Mutating a minibinder against Nocardia lipoprotein LpqN

Target, lipoprotein LpqN from Nocardia (possibly one domain of it): MFTSEPGVGGFTLQVPRLPGWTQGQLEGASSPGFVLHRFEAPTADAEMGTATVTVNAYSPIENADAALSTLRTLRATGPGWQESRNEPIEVCGHRGLRVTGIEVTTGLGRQLDFLEFPYESGGSVYPIQVGSQLRVADAARYEADLRTIFDGVRVGP

Starting binder: MRREEERELLRALARGSKAYFELDPEEREEILRLLEELIEENEEDREFFKAFKKVLEEGGAEDDPRARMVFAHWISQMGDYGAFRRYFRE

Folding the sequences together gives this model.
């Protein structure tokens, strides 16, 4: 399990560490109070060819509905975003959403999947977003790994 | 602002080393104009530049928590795009 350092809220995120997956670097990310981590699948090709997972926790917001609304805005920023799945789920007892969509660009399409939930701690509400991306053609290759990662996400003190 | 300065400013925005709300109105206008040119000139990367322009516009001219979240999310995703590597990685 990868365990994040405590953020502004003093809670941690835990994500399964699978064989061959490595923690990547985020380009230029400098956002005090945010927890942003990136993981990369074992890859053949460097250009755009591997699956990635991001684990993001944001600064507190007014309430759970505002957190989910904000997370919706975030995932919709991608080029040509089209959702195909949006279902209620629970993550560690917190109500959230399981989302699948496609970014439609020139050339190869990308599939993205998200776990999004508000985490309530100490009277504050923190938006949490775990996301994955891959080329649509690679979906079957990484399906089992991504399922294991998404099913294993934990949040807590 | 000279064209080279505009490109360096756009690179700073793309890399997260400068925030859109830190720009004065003239700088914002020139950045949005540069993005319009990139959209027109680059058929392959057009959708990326459209999305980037939208992120800057929706992040707004104000320093507020929601705008910071939009920008931070975009920065967390930007490395997955070929256009970022072609235009901004250096």

All structures and binding effects described here were predicted by computation, not measured.

Trial 1 combined E44I/V55M. The binder's Glu44, in a loop, made a backbone hydrogen bond with target Thr106, and its Val55, in helix 3, rested against target Thr77. In the prediction, the variant looked like neither a better nor a worse binder than its parent, the starting design, which was kept. Ile44 only grazed Thr106 and Met55 found no lasting partner, while binder Trp74 gained a hydrogen bond to Thr77. Either the old contacts mattered little or the new bond offset their loss.

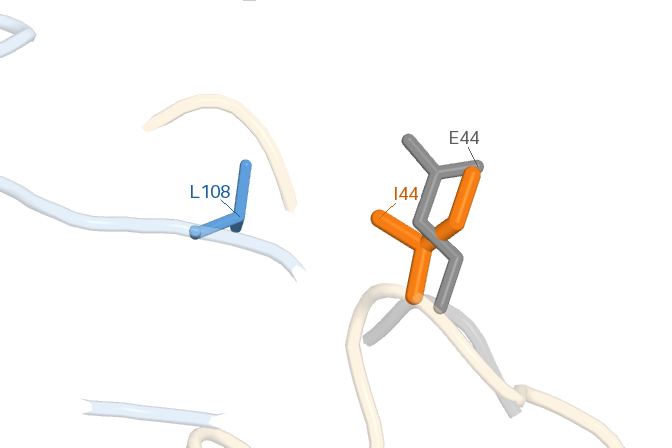
E44I near target Leu108, with the old binder overlaid on the new pose, the old side chain gray, the new one orange and the target blue. These views use one predicted model apiece and draw its polar contacts as dashes; some don't hold up in repeat predictions, and the text doesn't count them.

Trial 2 was V70A/G82N. Val70, in binder helix 4, lay against target Leu74, and Gly82, in helix 5, had no consistent contact. Adding the pair was predicted to weaken binding, and it was dropped. Ala70 hardly reached Leu74, Asn82 brushed target Met48, and the binder shifted, losing packing on target Phe34, Thr77 and Pro79. A smaller hydrophobic side chain may have left Leu74 poorly covered, though either mutation could have been responsible.

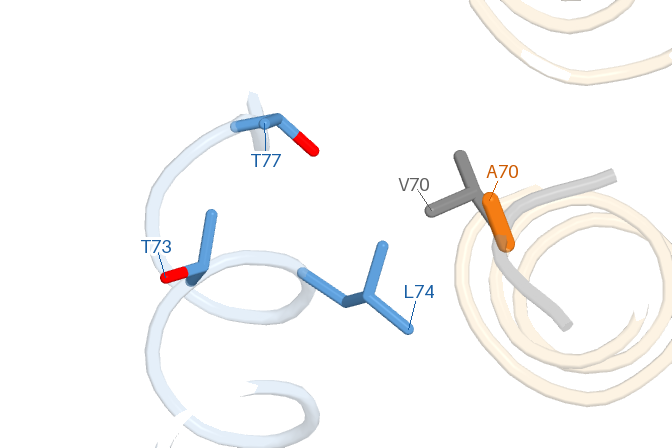
V70A beside target Thr73, Leu74 and Thr77.

Trial 3 made E47L/R85D. The binder's Glu47, in helix 3, skimmed target Pro79 and Thr105. Its Arg85, in helix 5, hydrogen-bonded to the backbone of the target's own Glu47 and sat near the like charge of target Arg38. The predicted verdict was much worse binding, and the parent stayed. No reliable complex emerged. Aspartate cannot donate arginine's hydrogen bond and may have been repelled by target Glu47, but the two mutations were not separated.

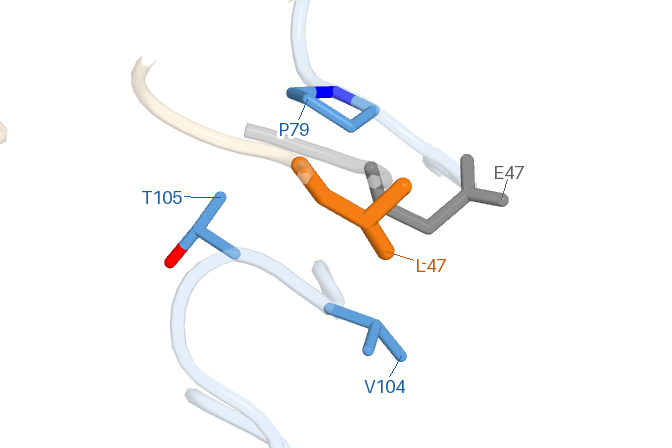
E47L with target Pro79, Val104 and Thr105.

Trial 4, V55S/V70Y, changed the binder valines that leaned on target Thr77 and Leu74, respectively. Relative to the parent, the variant was expected to bind far worse, and it was discarded. Ser55 let go of Thr77. Tyr70 still met Leu74, but the binder lost contacts with target Phe34, Thr52 and Pro79 while gaining others. Since trial 1 had tolerated losing the contact at 55, the bulky ring at 70 seemed the likelier culprit.

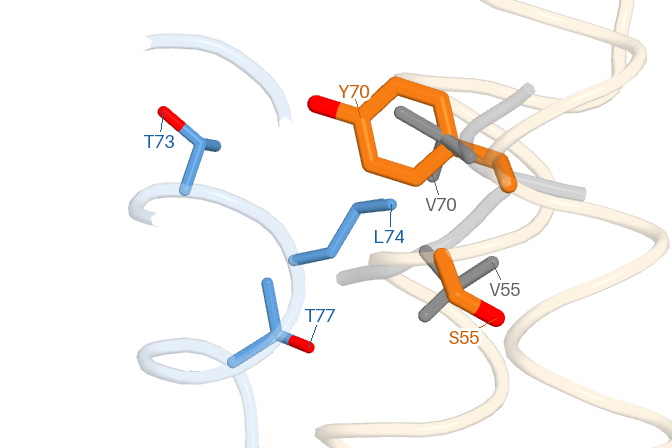
V70Y and V55S with target Thr73, Leu74 and Thr77.

Trial 5 introduced G79Y in binder helix 4, where the glycine had only just touched target Arg38. The modelled variant looked like a worse binder than the parent and was not kept. Tyr79 packed against Arg38, but the binder moved and gave up packing on target Phe34, Pro79 and Gln133. There was probably too little room for a ring without displacing the helix.

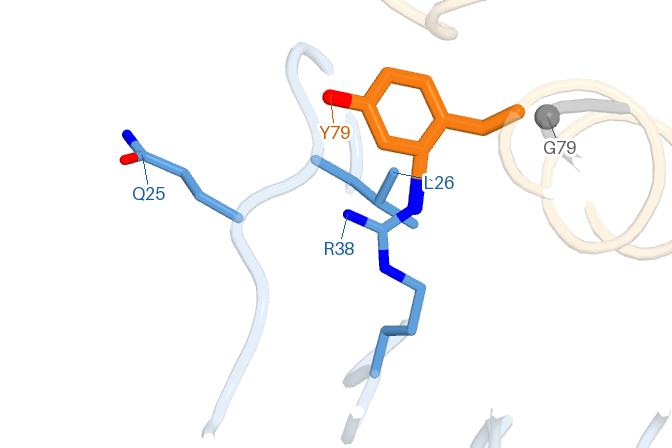
G79Y near target Gln25, Leu26 and Arg38.

Trial 6 was Y81L. Tyr81, in the binder loop after helix 4, lay against target Pro79, Glu103 and Arg110 and hydrogen-bonded to Glu103. The mutation was expected to make binding weaker, so the parent remained. Leu81 packed on target Arg38 instead, and in the shifted pose the salt bridges from binder Arg15 to Glu27 and binder Asp80 to Arg38 broke. With neither ring nor hydroxyl, leucine apparently could not hold the tyrosine's site.

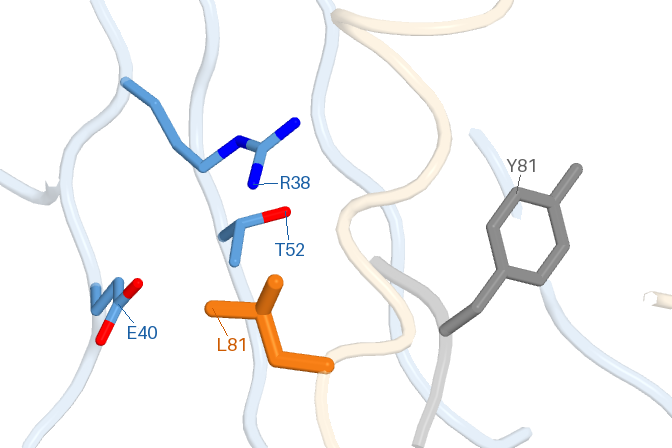
Y81L with target Arg38, Glu40 and Thr52, the old binder overlaid on the new pose.

Trial 7 paired M69I/A72S in binder helix 4. Met69 contacted target Tyr58, Ser59 and Leu74, and Ala72 sat on target Phe34. In short, the prediction was much poorer binding, and both were dropped. Ile69 kept Tyr58 but traded its other partners for Ile61 and Thr70, while Ser72 touched Phe34 and Tyr58. Binder His73 lost its hydrogen bond to the Leu74 backbone. A branched residue at 69, a polar one at 72, or both may have unseated the helix from this largely hydrophobic surface.

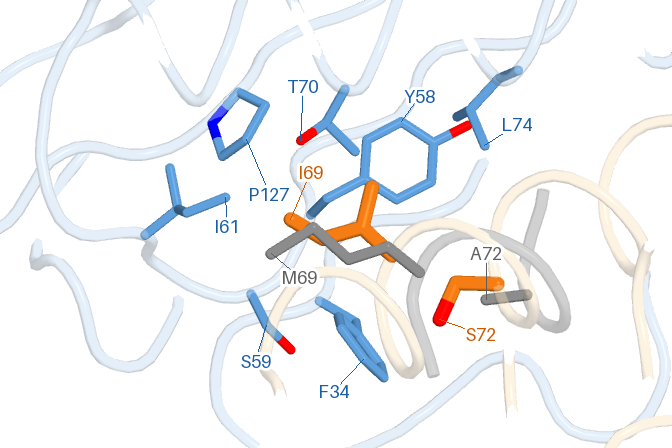
M69I and A72S among target Phe34, Tyr58, Ser59, Ile61, Thr70 and Leu74.

Trial 8, Y81F, removed just the hydroxyl from the binder tyrosine that bonded to target Glu103 and packed on Pro79 and Arg110. Against the parent, this variant was predicted to bind far worse, and it was set aside. It could not be placed on the target with confidence. Both replacements so far lacked the hydroxyl, which pointed to the Glu103 hydrogen bond as important, though the contacts did not explain why phenylalanine fared worse than leucine.

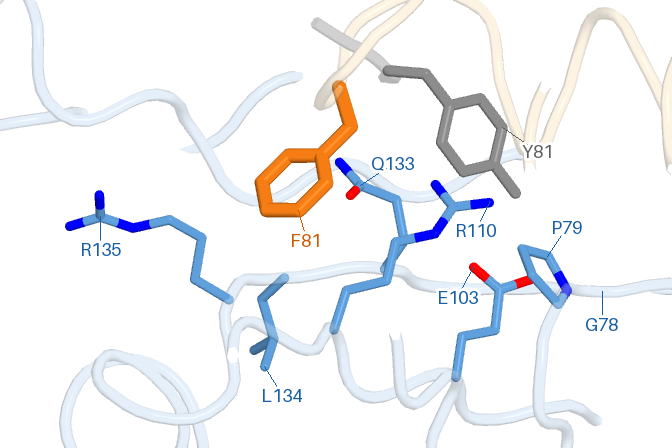
Y81F with target Pro79, Glu103, Arg110 and Gln133.

Trial 9 combined H73I/Y81N. His73, in binder helix 4, packed on target Leu74 and hydrogen-bonded to its backbone and to Gln129, while binder Tyr81 held target Glu103. The computed variant looked like a much worse binder, leaving the parent in place. Again there was no dependable pose. Isoleucine cannot make histidine's hydrogen bonds, and asparagine was probably too short to stand in for tyrosine, so two anchors may have gone at once.

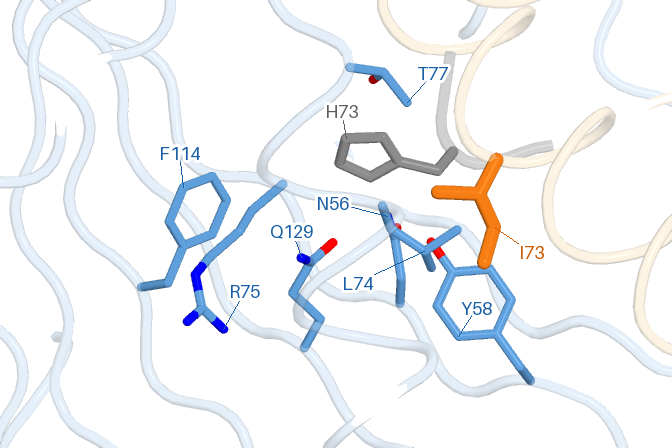
H73I overlaid on the parent's pose, with target Asn56, Tyr58, Leu74, Phe114 and Gln129.

Trial 10 made A51T/D80S. Ala51, in binder helix 3, touched target Pro79. Asp80, in helix 4, formed a salt bridge with target Arg38, hydrogen-bonded to Thr52, made a backbone hydrogen bond with Arg110 and packed on Gln133. Adding the pair was predicted to tighten binding, and this variant became the parent. Thr51 stayed on Pro79, and Ser80 hydrogen-bonded to Arg110 and kept Gln133. The binder shifted, losing the salt bridges to Arg38 and Glu27, but its Arg15 and Gly16 now made backbone-to-backbone hydrogen bonds with target Glu27, Ala29 and Ser30. That pairing along a target loop may have outweighed the losses, although neither mutation could be credited alone.

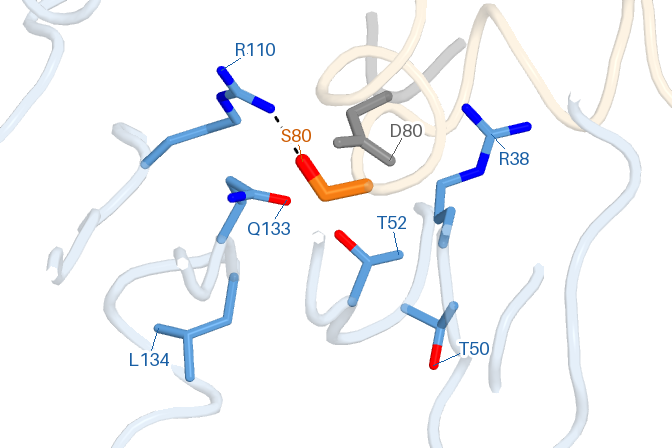
D80S with target Arg38, Thr52, Arg110 and Gln133.

Trial 11 was R68L/R86K. Arg68, in binder helix 4, lay on target Phe34, and Arg86, in helix 5, hydrogen-bonded to the backbone of target Glu47. The predicted result was far weaker binding, and the pair was not carried forward. The model gave no trustworthy arrangement to inspect. Arginine's flat guanidinium group can stack on rings and donate several hydrogen bonds, so its loss could have mattered at either site.

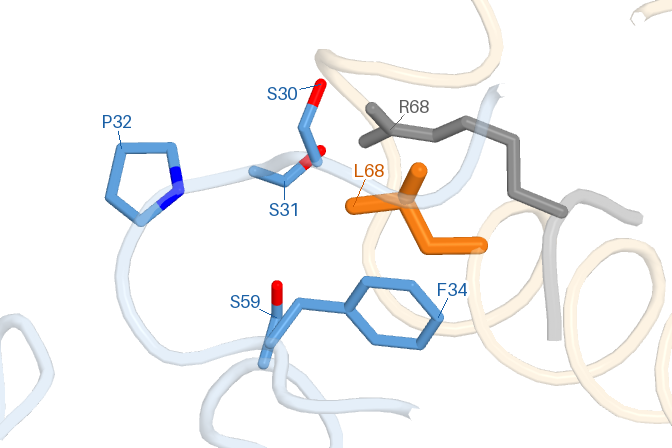
R68L near target Ser30, Pro32, Phe34 and Ser59.

Trial 12 introduced K18R in a binder loop, where the lysine had only brushed target Ser30. Relative to the parent, the variant was expected to bind better, and it became the new parent. Arg18 also merely grazed Ser30. Elsewhere, binder Arg15 packed against target Glu27 and regained its salt bridge, and binder Glu47 settled onto target Pro79. The benefit seemed indirect, and Arg18's own contacts did not explain it.

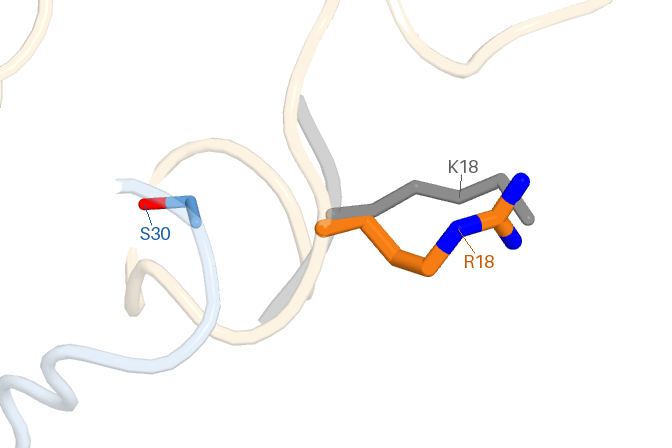
K18R beside target Ser30.

Trial 13 paired Q77R/G82D. Gln77, in binder helix 4, packed on target Gln133, and Gly82 lightly touched target Glu47, Met48 and Gly49. As modelled, the variant looked like a far worse binder than the parent, which was retained. Arg77 made a salt bridge with target Glu103 and further contacts with Arg38, Leu112 and Gln133, while Asp82 had no stable partner. The binder shifted and lost backbone pairing with target Glu27 and Ser30, which may have cost more than the new contacts supplied.

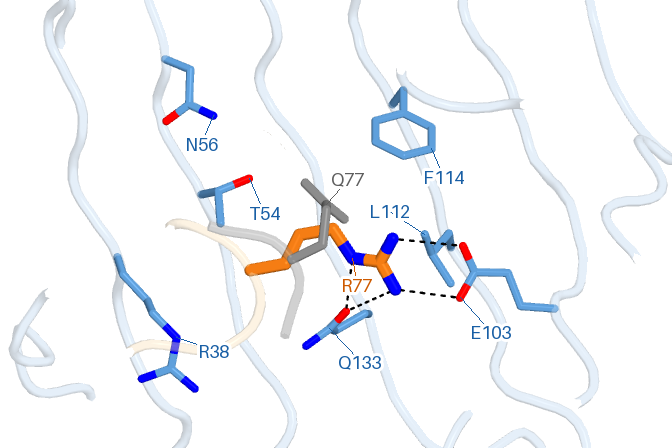
Q77R with target Arg38, Glu103, Leu112 and Gln133.

Trial 14 was H73Y. The binder's histidine packed on target Leu74 and Phe114 and hydrogen-bonded to Gln129 and the Leu74 backbone. The mutation was predicted to make binding much weaker and was dropped. Tyr73 packed on target Tyr58, Leu74 and Gln129 but made neither hydrogen bond, and the displaced binder lost contacts with Ser30. Together with trial 9, this suggested that the site needed histidine's compact polar ring, for which hydrophobic packing was no substitute.

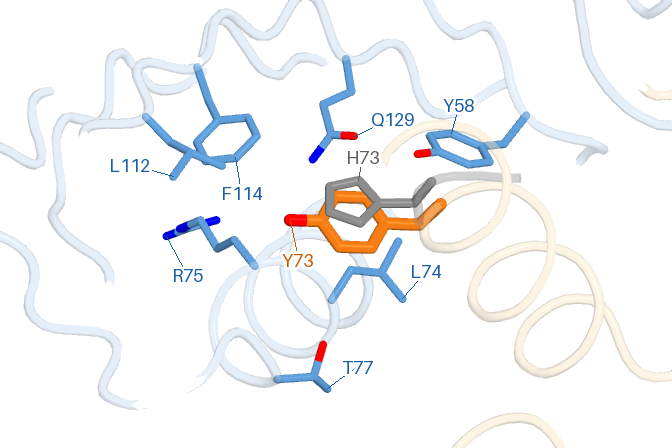
H73Y among target Tyr58, Leu74, Phe114 and Gln129.

Trial 15 made G82D alone, at the binder glycine that skimmed target Glu47, Met48 and Gly49. The prediction, in brief, was much worse binding, and the parent stood. Asp82 formed a salt bridge with target Arg135, but binder Gln77 came off Gln133. All three variants with a side chain at 82 had fared worse, suggesting that glycine suited this close approach to the target. G82D might therefore have accounted for the result of trial 13, leaving the effect of Q77R unknown.

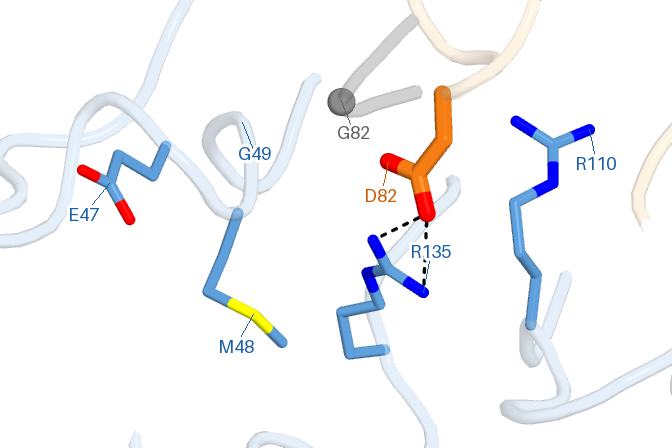
G82D with target Glu47, Met48, Gly49, Arg110 and Arg135.

The best design overall was that of trial 12, carrying K18R/A51T/D80S. It had a confidently modelled interface and was predicted to bind far better than the starting design.

Final binder: MRREEERELLRALARGSRAYFELDPEEREEILRLLEELIEENEEDREFFKTFKKVLEEGGAEDDPRARMVFAHWISQMGSYGAFRRYFRE

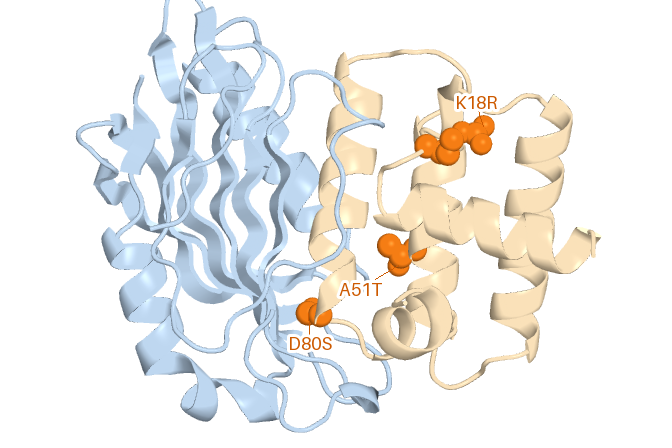
The whole final complex, with the target pale blue, the binder pale orange and the side chains that differ from the start as orange spheres.

For this target, the predictions favored a binder resting on helix 4, with Met69, Val70 and Ala72 covering the hydrophobic surface around target Phe34, Tyr58 and Leu74, and Arg68 lying on Phe34. The clearest requirements were for rings able to hydrogen-bond: histidine at 73 for target Gln129 and the Leu74 backbone, and tyrosine at 81 for target Glu103. On one flank, binder Arg15 and Gly16 paired with the target loop from Glu27 to Ser30, with arginine preferred over lysine at nearby 18. On the other, binder Arg85, Arg86 and Arg89 engaged target Glu40 and the backbone at Ala46 and Glu47. Threonine at 51 and serine at 80 were favored as a pair.

The predictions argued against replacing His73 or Tyr81, putting a large ring at 79 or adding a side chain at 82. Less certainly, since these changes came in pairs, they disfavored resizing Val70, altering Met69 and Ala72, or giving up the interface arginines. A new salt bridge or extra packing was no assurance of better predicted binding when it came at the expense of existing contacts.